Interviewer: An arginine on a loop of the target, a DUF3630 family protein from Ferrimonas, lies among tyrosines and aspartates of a 70-residue minibinder.

The target sequence is: MEPTVNALLLKLGRPQYSADRGQLLWPCPLTQEQAAEVAPQLMARLECQLGALEQGADRLFWPARFEDTVLGLQFEALCDSLWLEASDGALDGAETLAFLAAQVGAEHV

The binder starts as: MSLEEYTAAHDALLYEAVDFLDAKYDAGEITLEQYNRMNLKVVNALTDMYMKGASVEEMRAFVEESKAAN

Folding the sequences together gives this model.
Amino acid sequence: MEPTVNALLLKLGRPQYSADRGQLLWPCPLTQEQAAEVAPQLMARLECQLGALEQGADRLFWPARFEDTVLGLQFEALCDSLWLEASDGALDGAETLAFLAAQVGAEHV
Amino acid sequence: MSLEEYTAAHDALLYEAVDFLDAKYDAGEITLEQYNRMNLKVVNALTDMYMKGASVEEMRAFVEESKAAN
């Protein structure tokens, strides 16, 4: 029997926001397969649209968007991390990340 | 009980255990690092029970014990 999706979501730690790094990050001690299962549900909770998964050897990437702001969602198994960042040059990137961080109650680092 | 009912009961217990830890963190009783460690430990234990087909009663008892220990 496999873990439920809710169990996988609940394994994510509390999110952490770094304005200096421009990142909203969840500790994510999951396999790539599990992260791929969880990411759409997490993004739906943030009202983010998620594009097609781009899979690498030890990293996953999804193009993402919140309203008109272009974001990227990344997962790296070696770092147990799943994080959002704004696309380079996105007009409201820092402001959008700060808003999303507040919505999820992120710890500021 | 059906698999669907069993899964729902397990997920409800997951949320109960995690909501308890959320409340302690929000009250300032535990640090972020303590929360993340305790949360992962509880979720892993309930997930292992689910995958092994532990009874709902057994999982309930674990959640009650976890809350009493903290």

How do they meet?

Designer: Binder helices 1 and 2 run from that arginine, R14, along a target helix bearing N6, A7, L10 and K11, to the target's N-terminus. The structures and all effects on binding are a prediction model's presumably reasonable guesses, not measurements.

Interviewer: What does the first trial, N44->R, do?

Designer: N44, on binder helix 2, hydrogen-bonds to target K11. The mutation comes out far behind the start in the prediction. No reliable docking emerges, plausibly because arginine brings positive charge up against the lysine.

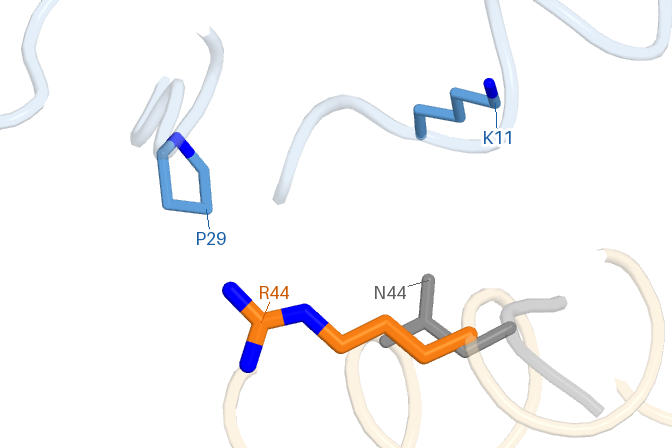
N44->R near target K11 and P29, with the old side chain gray, the new one orange and target residues blue. Only one of the repeated predictions is pictured each time, with dashes for its possible hydrogen bonds; only those that persist from model to model count as bonds in the text.

Interviewer: And Y50->M?

Designer: Y50, on helix 2, rests against target M1 and T4. This too falls far behind the start. The binder's placement becomes uncertain, suggesting that a flexible methionine cannot replace the broad aromatic ring.

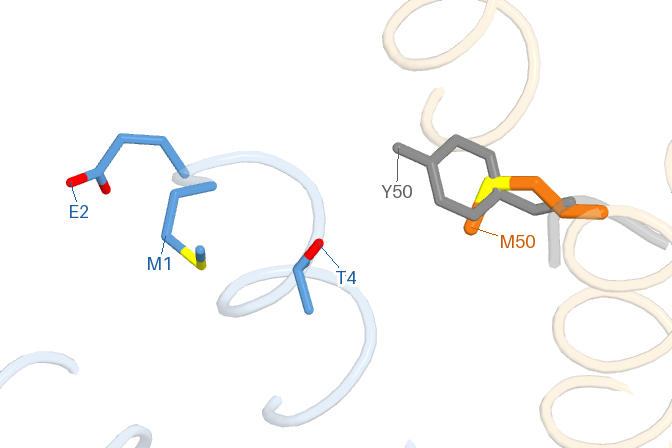
Y50->M beside target M1, E2 and T4.

Interviewer: How about L3->E + N44->D?

Designer: L3, on helix 1, touches target M1, while N44 has its hydrogen bond to K11. The pair comes out far ahead in the prediction and becomes the running best. E3 makes no lasting contact, and D44 forms a salt bridge with target K11. Charge pairing is the likely gain, though neither mutation appears alone.

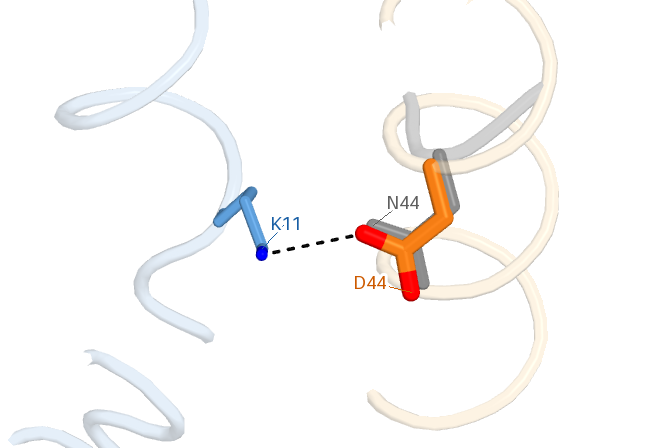
N44->D beside target K11.

Interviewer: What happens with F20->H + N39->K?

Designer: F20, on helix 1, has no regular target contact; N39, on helix 2, hydrogen-bonds to the backbone of target L10. The prediction puts this pair ahead, and both carry forward. H20 stays off the target, while K39 lies against L10 and bonds to the L12 backbone. Binder L32 loses its contact with target Q16. Lysine's long stem and polar tip may suit this spot, but H20 could contribute too.

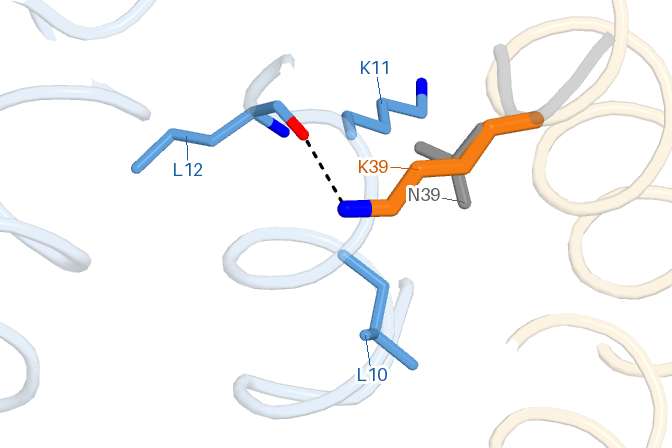
N39->K with target L10, K11 and L12.

Interviewer: And D11->E?

Designer: D11, on helix 1, touches and hydrogen-bonds to target T4 and N6. Glutamate comes out ahead and joins the running best. It keeps those interactions, while packing of binder Y15 on target N6 and binder V43 on target A7 disappears. Extra reach may ease the bonding geometry, but the contacts don't explain the gain.

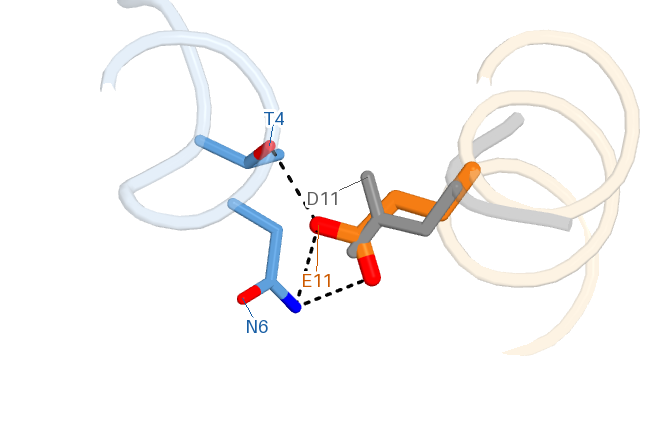
D11->E beside target T4 and N6.

Interviewer: What about T47->E + M51->L?

Designer: Both sit on helix 2, T47 against target P3 and M51 against M1 and P3. The variant lands far behind the running best. E47 touches target A7 instead, L51 loses contact, and hydrogen bonds from binder E11 to T4 and Y15 to N6 vanish. A charge beside this nonpolar patch may shift the fit.

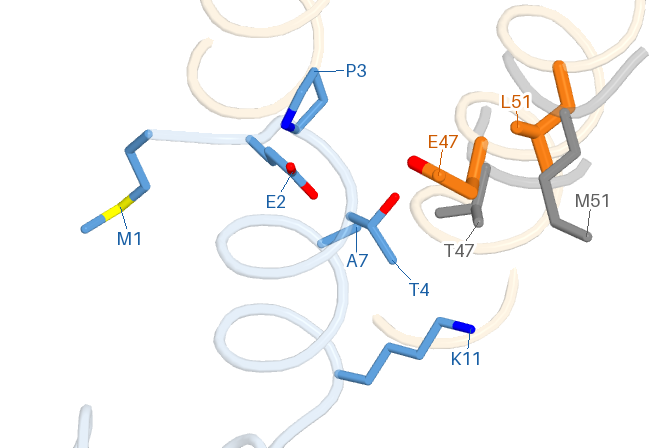
T47->E + M51->L with target M1, E2, P3, T4, A7 and K11.

Interviewer: How does Y25->K + Y50->I fare?

Designer: Y25, on helix 1, lies against target R14 and E107 and hydrogen-bonds to the latter; Y50 covers M1 and T4. In the prediction, the pair trails by a wide margin. K25 forms a salt bridge with E107 but sits near the like charge of R14, and I50 reaches only M1. Repulsion, lost packing or both could be responsible.

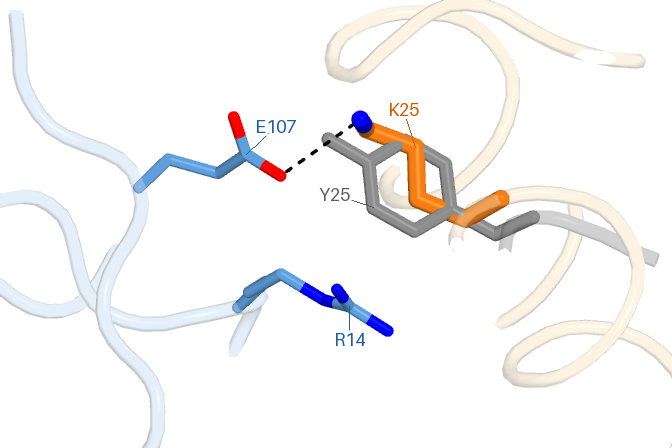
Y25->K beside target R14 and E107.

Interviewer: And E11->D + D22->N?

Designer: E11 bonds to target T4 and N6, and D22, also on helix 1, has a salt bridge with R14. This comes out behind. D11 keeps the same partners, but N22 lets go of R14. Aspartate at 11 is already the less favored choice, so the cost of the lost bridge is unclear.

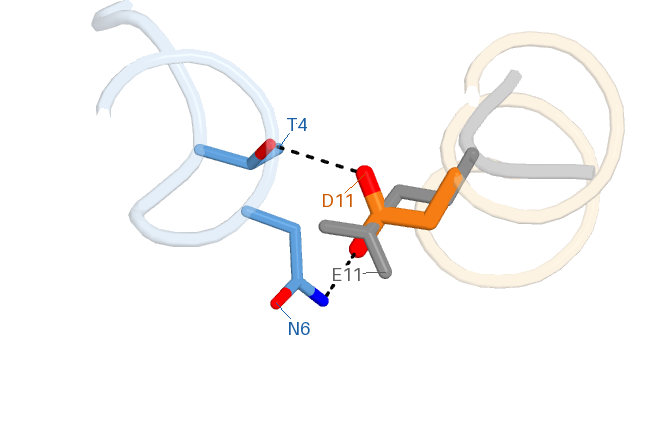
E11->D with target T4 and N6.

Interviewer: What does V43->A do?

Designer: V43, on helix 2, nestles against target L10 and K11. The prediction is about level, so the running best keeps valine. A43 touches only K11, and binder Y15 loses its bond to target N6. Valine's full bulk seems dispensable.

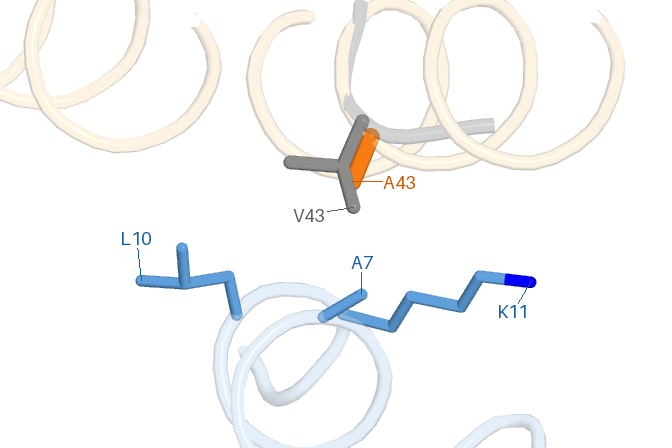
V43->A near target A7, L10 and K11.

Interviewer: And V18->I?

Designer: V18, on helix 1, contacts target L10. Isoleucine comes out roughly even and is not kept. It still meets L10, while binder K39 loses its packing there and E11 loses some contact with target T4 and N6. There appears to be room for another carbon, but no benefit.

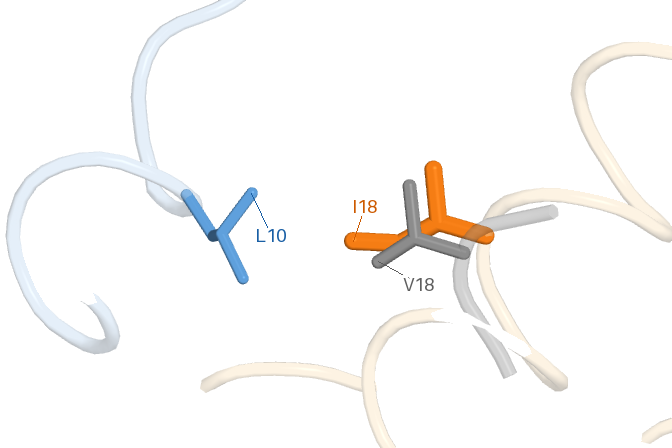
V18->I beside target L10.

Interviewer: What about D44->W?

Designer: D44 holds the salt bridge to target K11. Tryptophan drops the design far behind in the prediction, with no dependable placement. A bulky, uncharged ring probably cannot satisfy the lysine as aspartate or asparagine can.

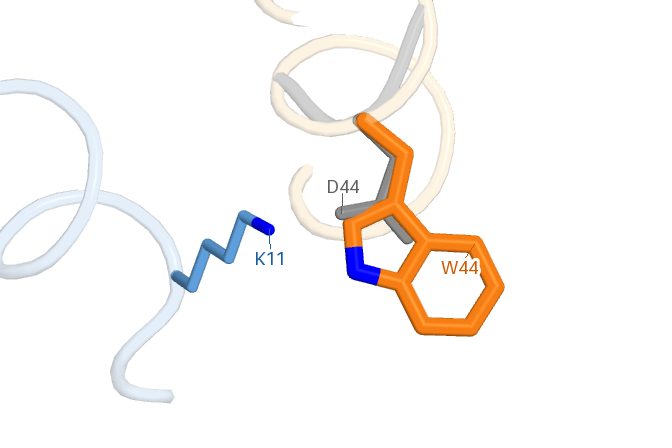
D44->W, laid onto the earlier design's pose, beside target K11.

Interviewer: How does L32->R + V43->E turn out?

Designer: On helix 2, L32 touches target R14 and E107, and V43 touches L10 and K11. The pair comes out far behind, and no convincing complex forms. Arginine might repel R14, and glutamate might bury a charge against L10; their effects can't be separated.

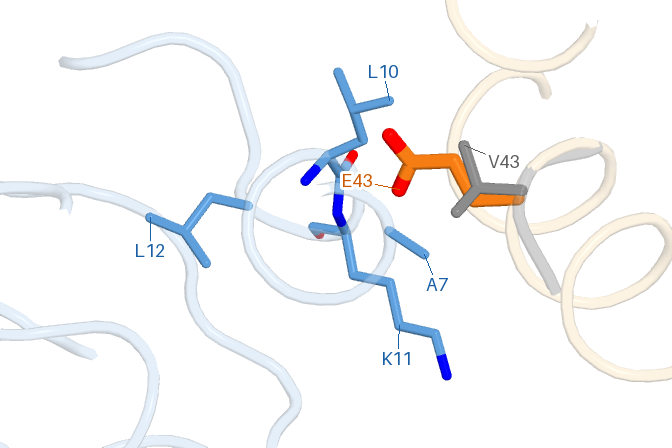
V43->E, laid onto the earlier design's pose, with target A7, L10, K11 and L12.

Interviewer: And L14->M + L40->I?

Designer: Binder L14, on helix 1, sits against target A7 and L10; L40, on helix 2, against K11 and P29. The prediction places this far behind. M14 retains its partners, while I40 keeps only P29. Isoleucine's branching or methionine's flexibility may spoil the fit, though so small a contact change hardly explains the drop.

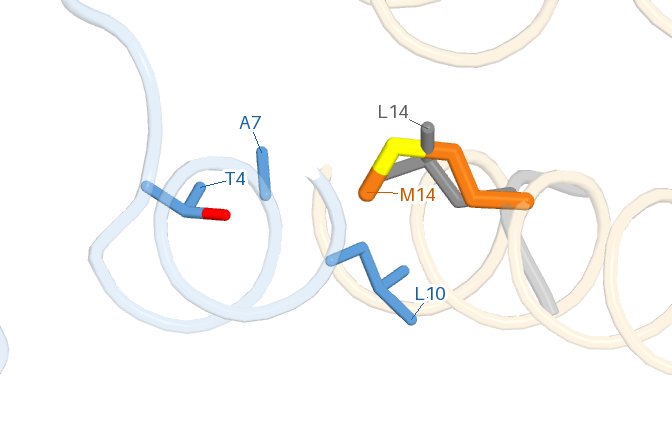
L14->M near target T4, A7 and L10.

Interviewer: What comes of Y15->Q + N36->K?

Designer: Y15, on helix 1, bonds to target N6 and leans on L10. N36, on helix 2, bonds to the R14 backbone. Together the mutations fall far behind, leaving the binding arrangement unresolved. Lysine near R14 could be repelled, and removing the ring could expose L10.

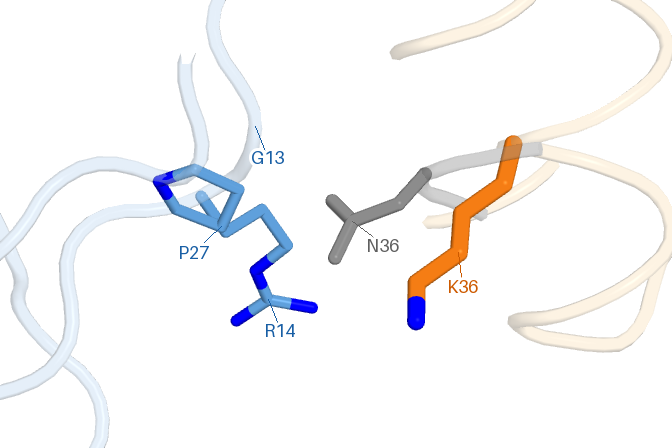
N36->K with target G13, R14 and P27.

Interviewer: And Y25->L + M51->S?

Designer: Y25 meets target R14 and E107, and M51 meets M1 and P3. The variant about ties with the running best, which stays. L25 still lies against R14, and the S51 backbone hydrogen-bonds to that of M1. Neither original side chain seems essential, which casts more suspicion on T47->E in its earlier pairing.

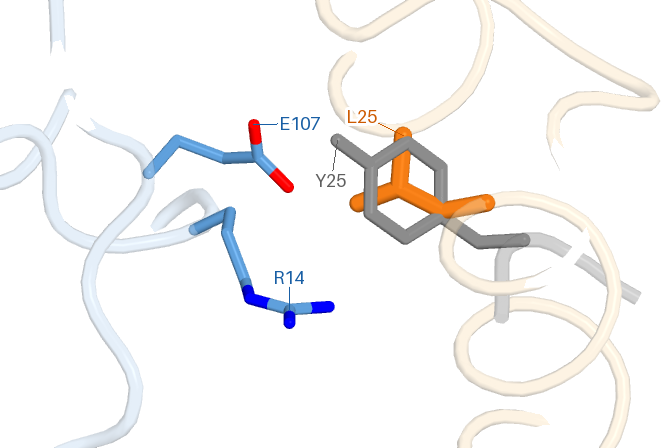
Y25->L beside target R14 and E107.

Interviewer: What about Y15->Q + D22->Y?

Designer: Y15 engages target N6 and L10, while D22 pairs with R14. This trial comes out behind in the prediction. Q15 only grazes L10, and Y22 finds no stable partner. Binder Y25 and D26 also lose R14, so D22 may help position that arginine, although Q15 could share the blame.

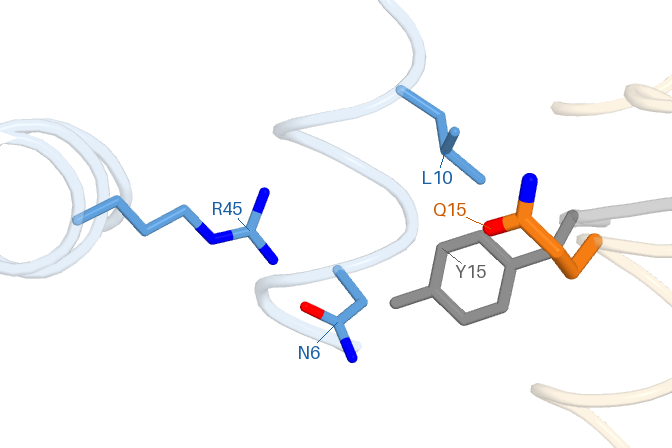
Y15->Q near target N6, L10 and R45.

Interviewer: How does D22->M + L40->Y do?

Designer: D22 bridges to target R14, and L40 contacts K11 and P29. The result is far behind the running best. M22 makes no persistent contact, Y40 keeps only K11, and binder Y25 and D26 again release R14. Both the missing acid and the larger ring are plausible causes.

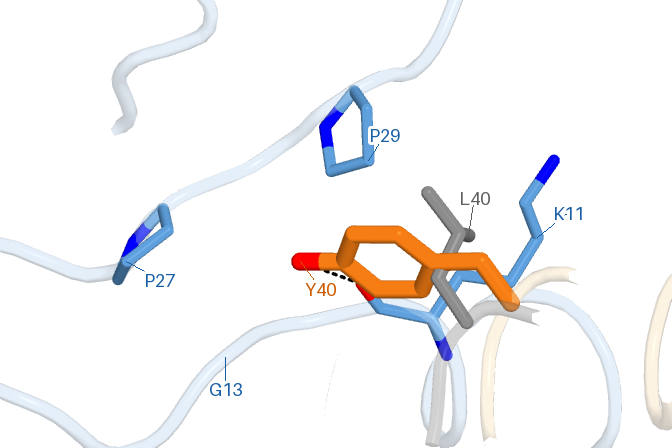
L40->Y with target K11, G13, P27 and P29.

Interviewer: And E11->T?

Designer: E11 touches and hydrogen-bonds to target T4 and N6. Threonine ends up behind. It merely touches N6, though binder Y15 gains a bond to target R45. The short, neutral side chain apparently cannot make the bonds that either acid does.

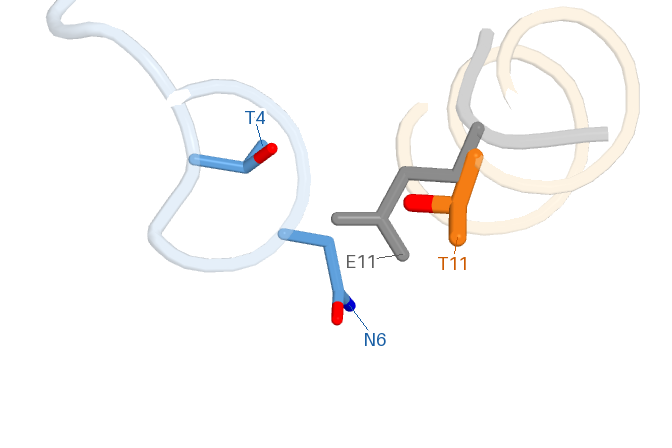
E11->T beside target T4 and N6.

Interviewer: What happens with K39->R + A61->Q?

Designer: K39 lies on target L10 and bonds to the L12 backbone; A61, on helix 3, is off the interface. The prediction leaves this pair far behind. R39 keeps those contacts and adds a bond to the L10 backbone, while binder Y15 loses its bond to N6. The contacts don't account for so large a fall, and either mutation could cause it.

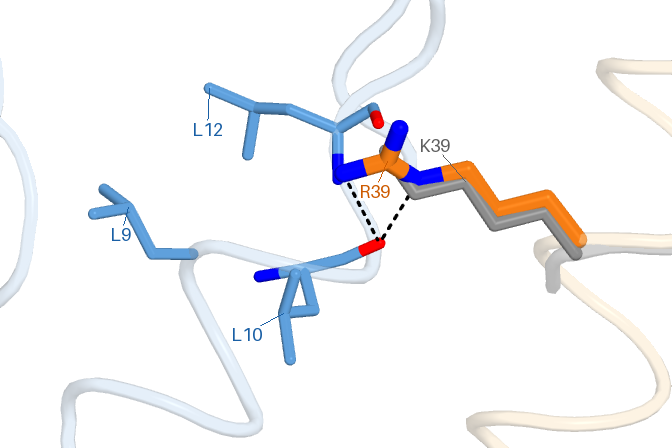
K39->R near target L9, L10 and L12.

Interviewer: Which design is best overall?

Designer: The one carrying L3->E + D11->E + F20->H + N39->K + N44->D. It comes out far ahead of the start, with a confidently predicted interface.

Its sequence is: MSEEEYTAAHEALLYEAVDHLDAKYDAGEITLEQYNRMKLKVVDALTDMYMKGASVEEMRAFVEESKAAN

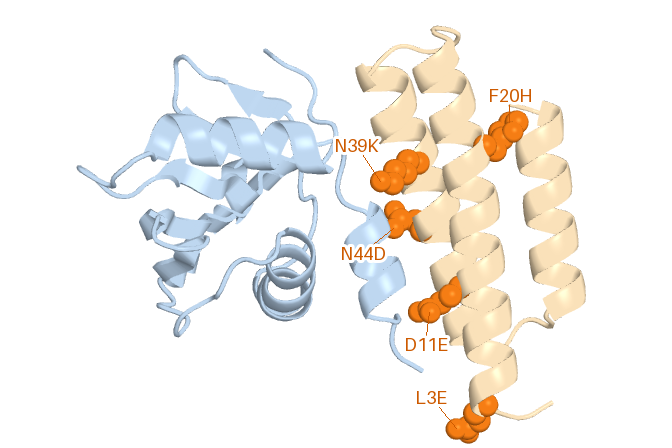
The whole final complex, with the target pale blue, the binder pale orange and side chains that differ from the start as orange spheres.

Interviewer: So what does this target want from a binder?

Designer: The predictions favor acids facing its positive residues: D44 for target K11, and D22, alongside the unvaried D26, for R14. At binder position 11, facing target T4 and N6, they prefer glutamate to aspartate or threonine. K39 and N36 supply hydrogen bonds to the target's loop backbone, though the evidence for both comes from paired mutations.

They also favor nonpolar cover, with binder L14, Y15, V18 and V43 around target L10, L40 against K11 and P29, and an aromatic Y50 over M1 and T4. Isoleucine at 18, alanine at 43, and leucine at 25 together with serine at 51 are tolerated.

They disfavor a positive or bulky residue at 44 and losing the ring at 50. Less certainly, they argue against acids at 43 or 47, positive charges near target R14 at 25, 32 or 36, and replacing D22 or L40.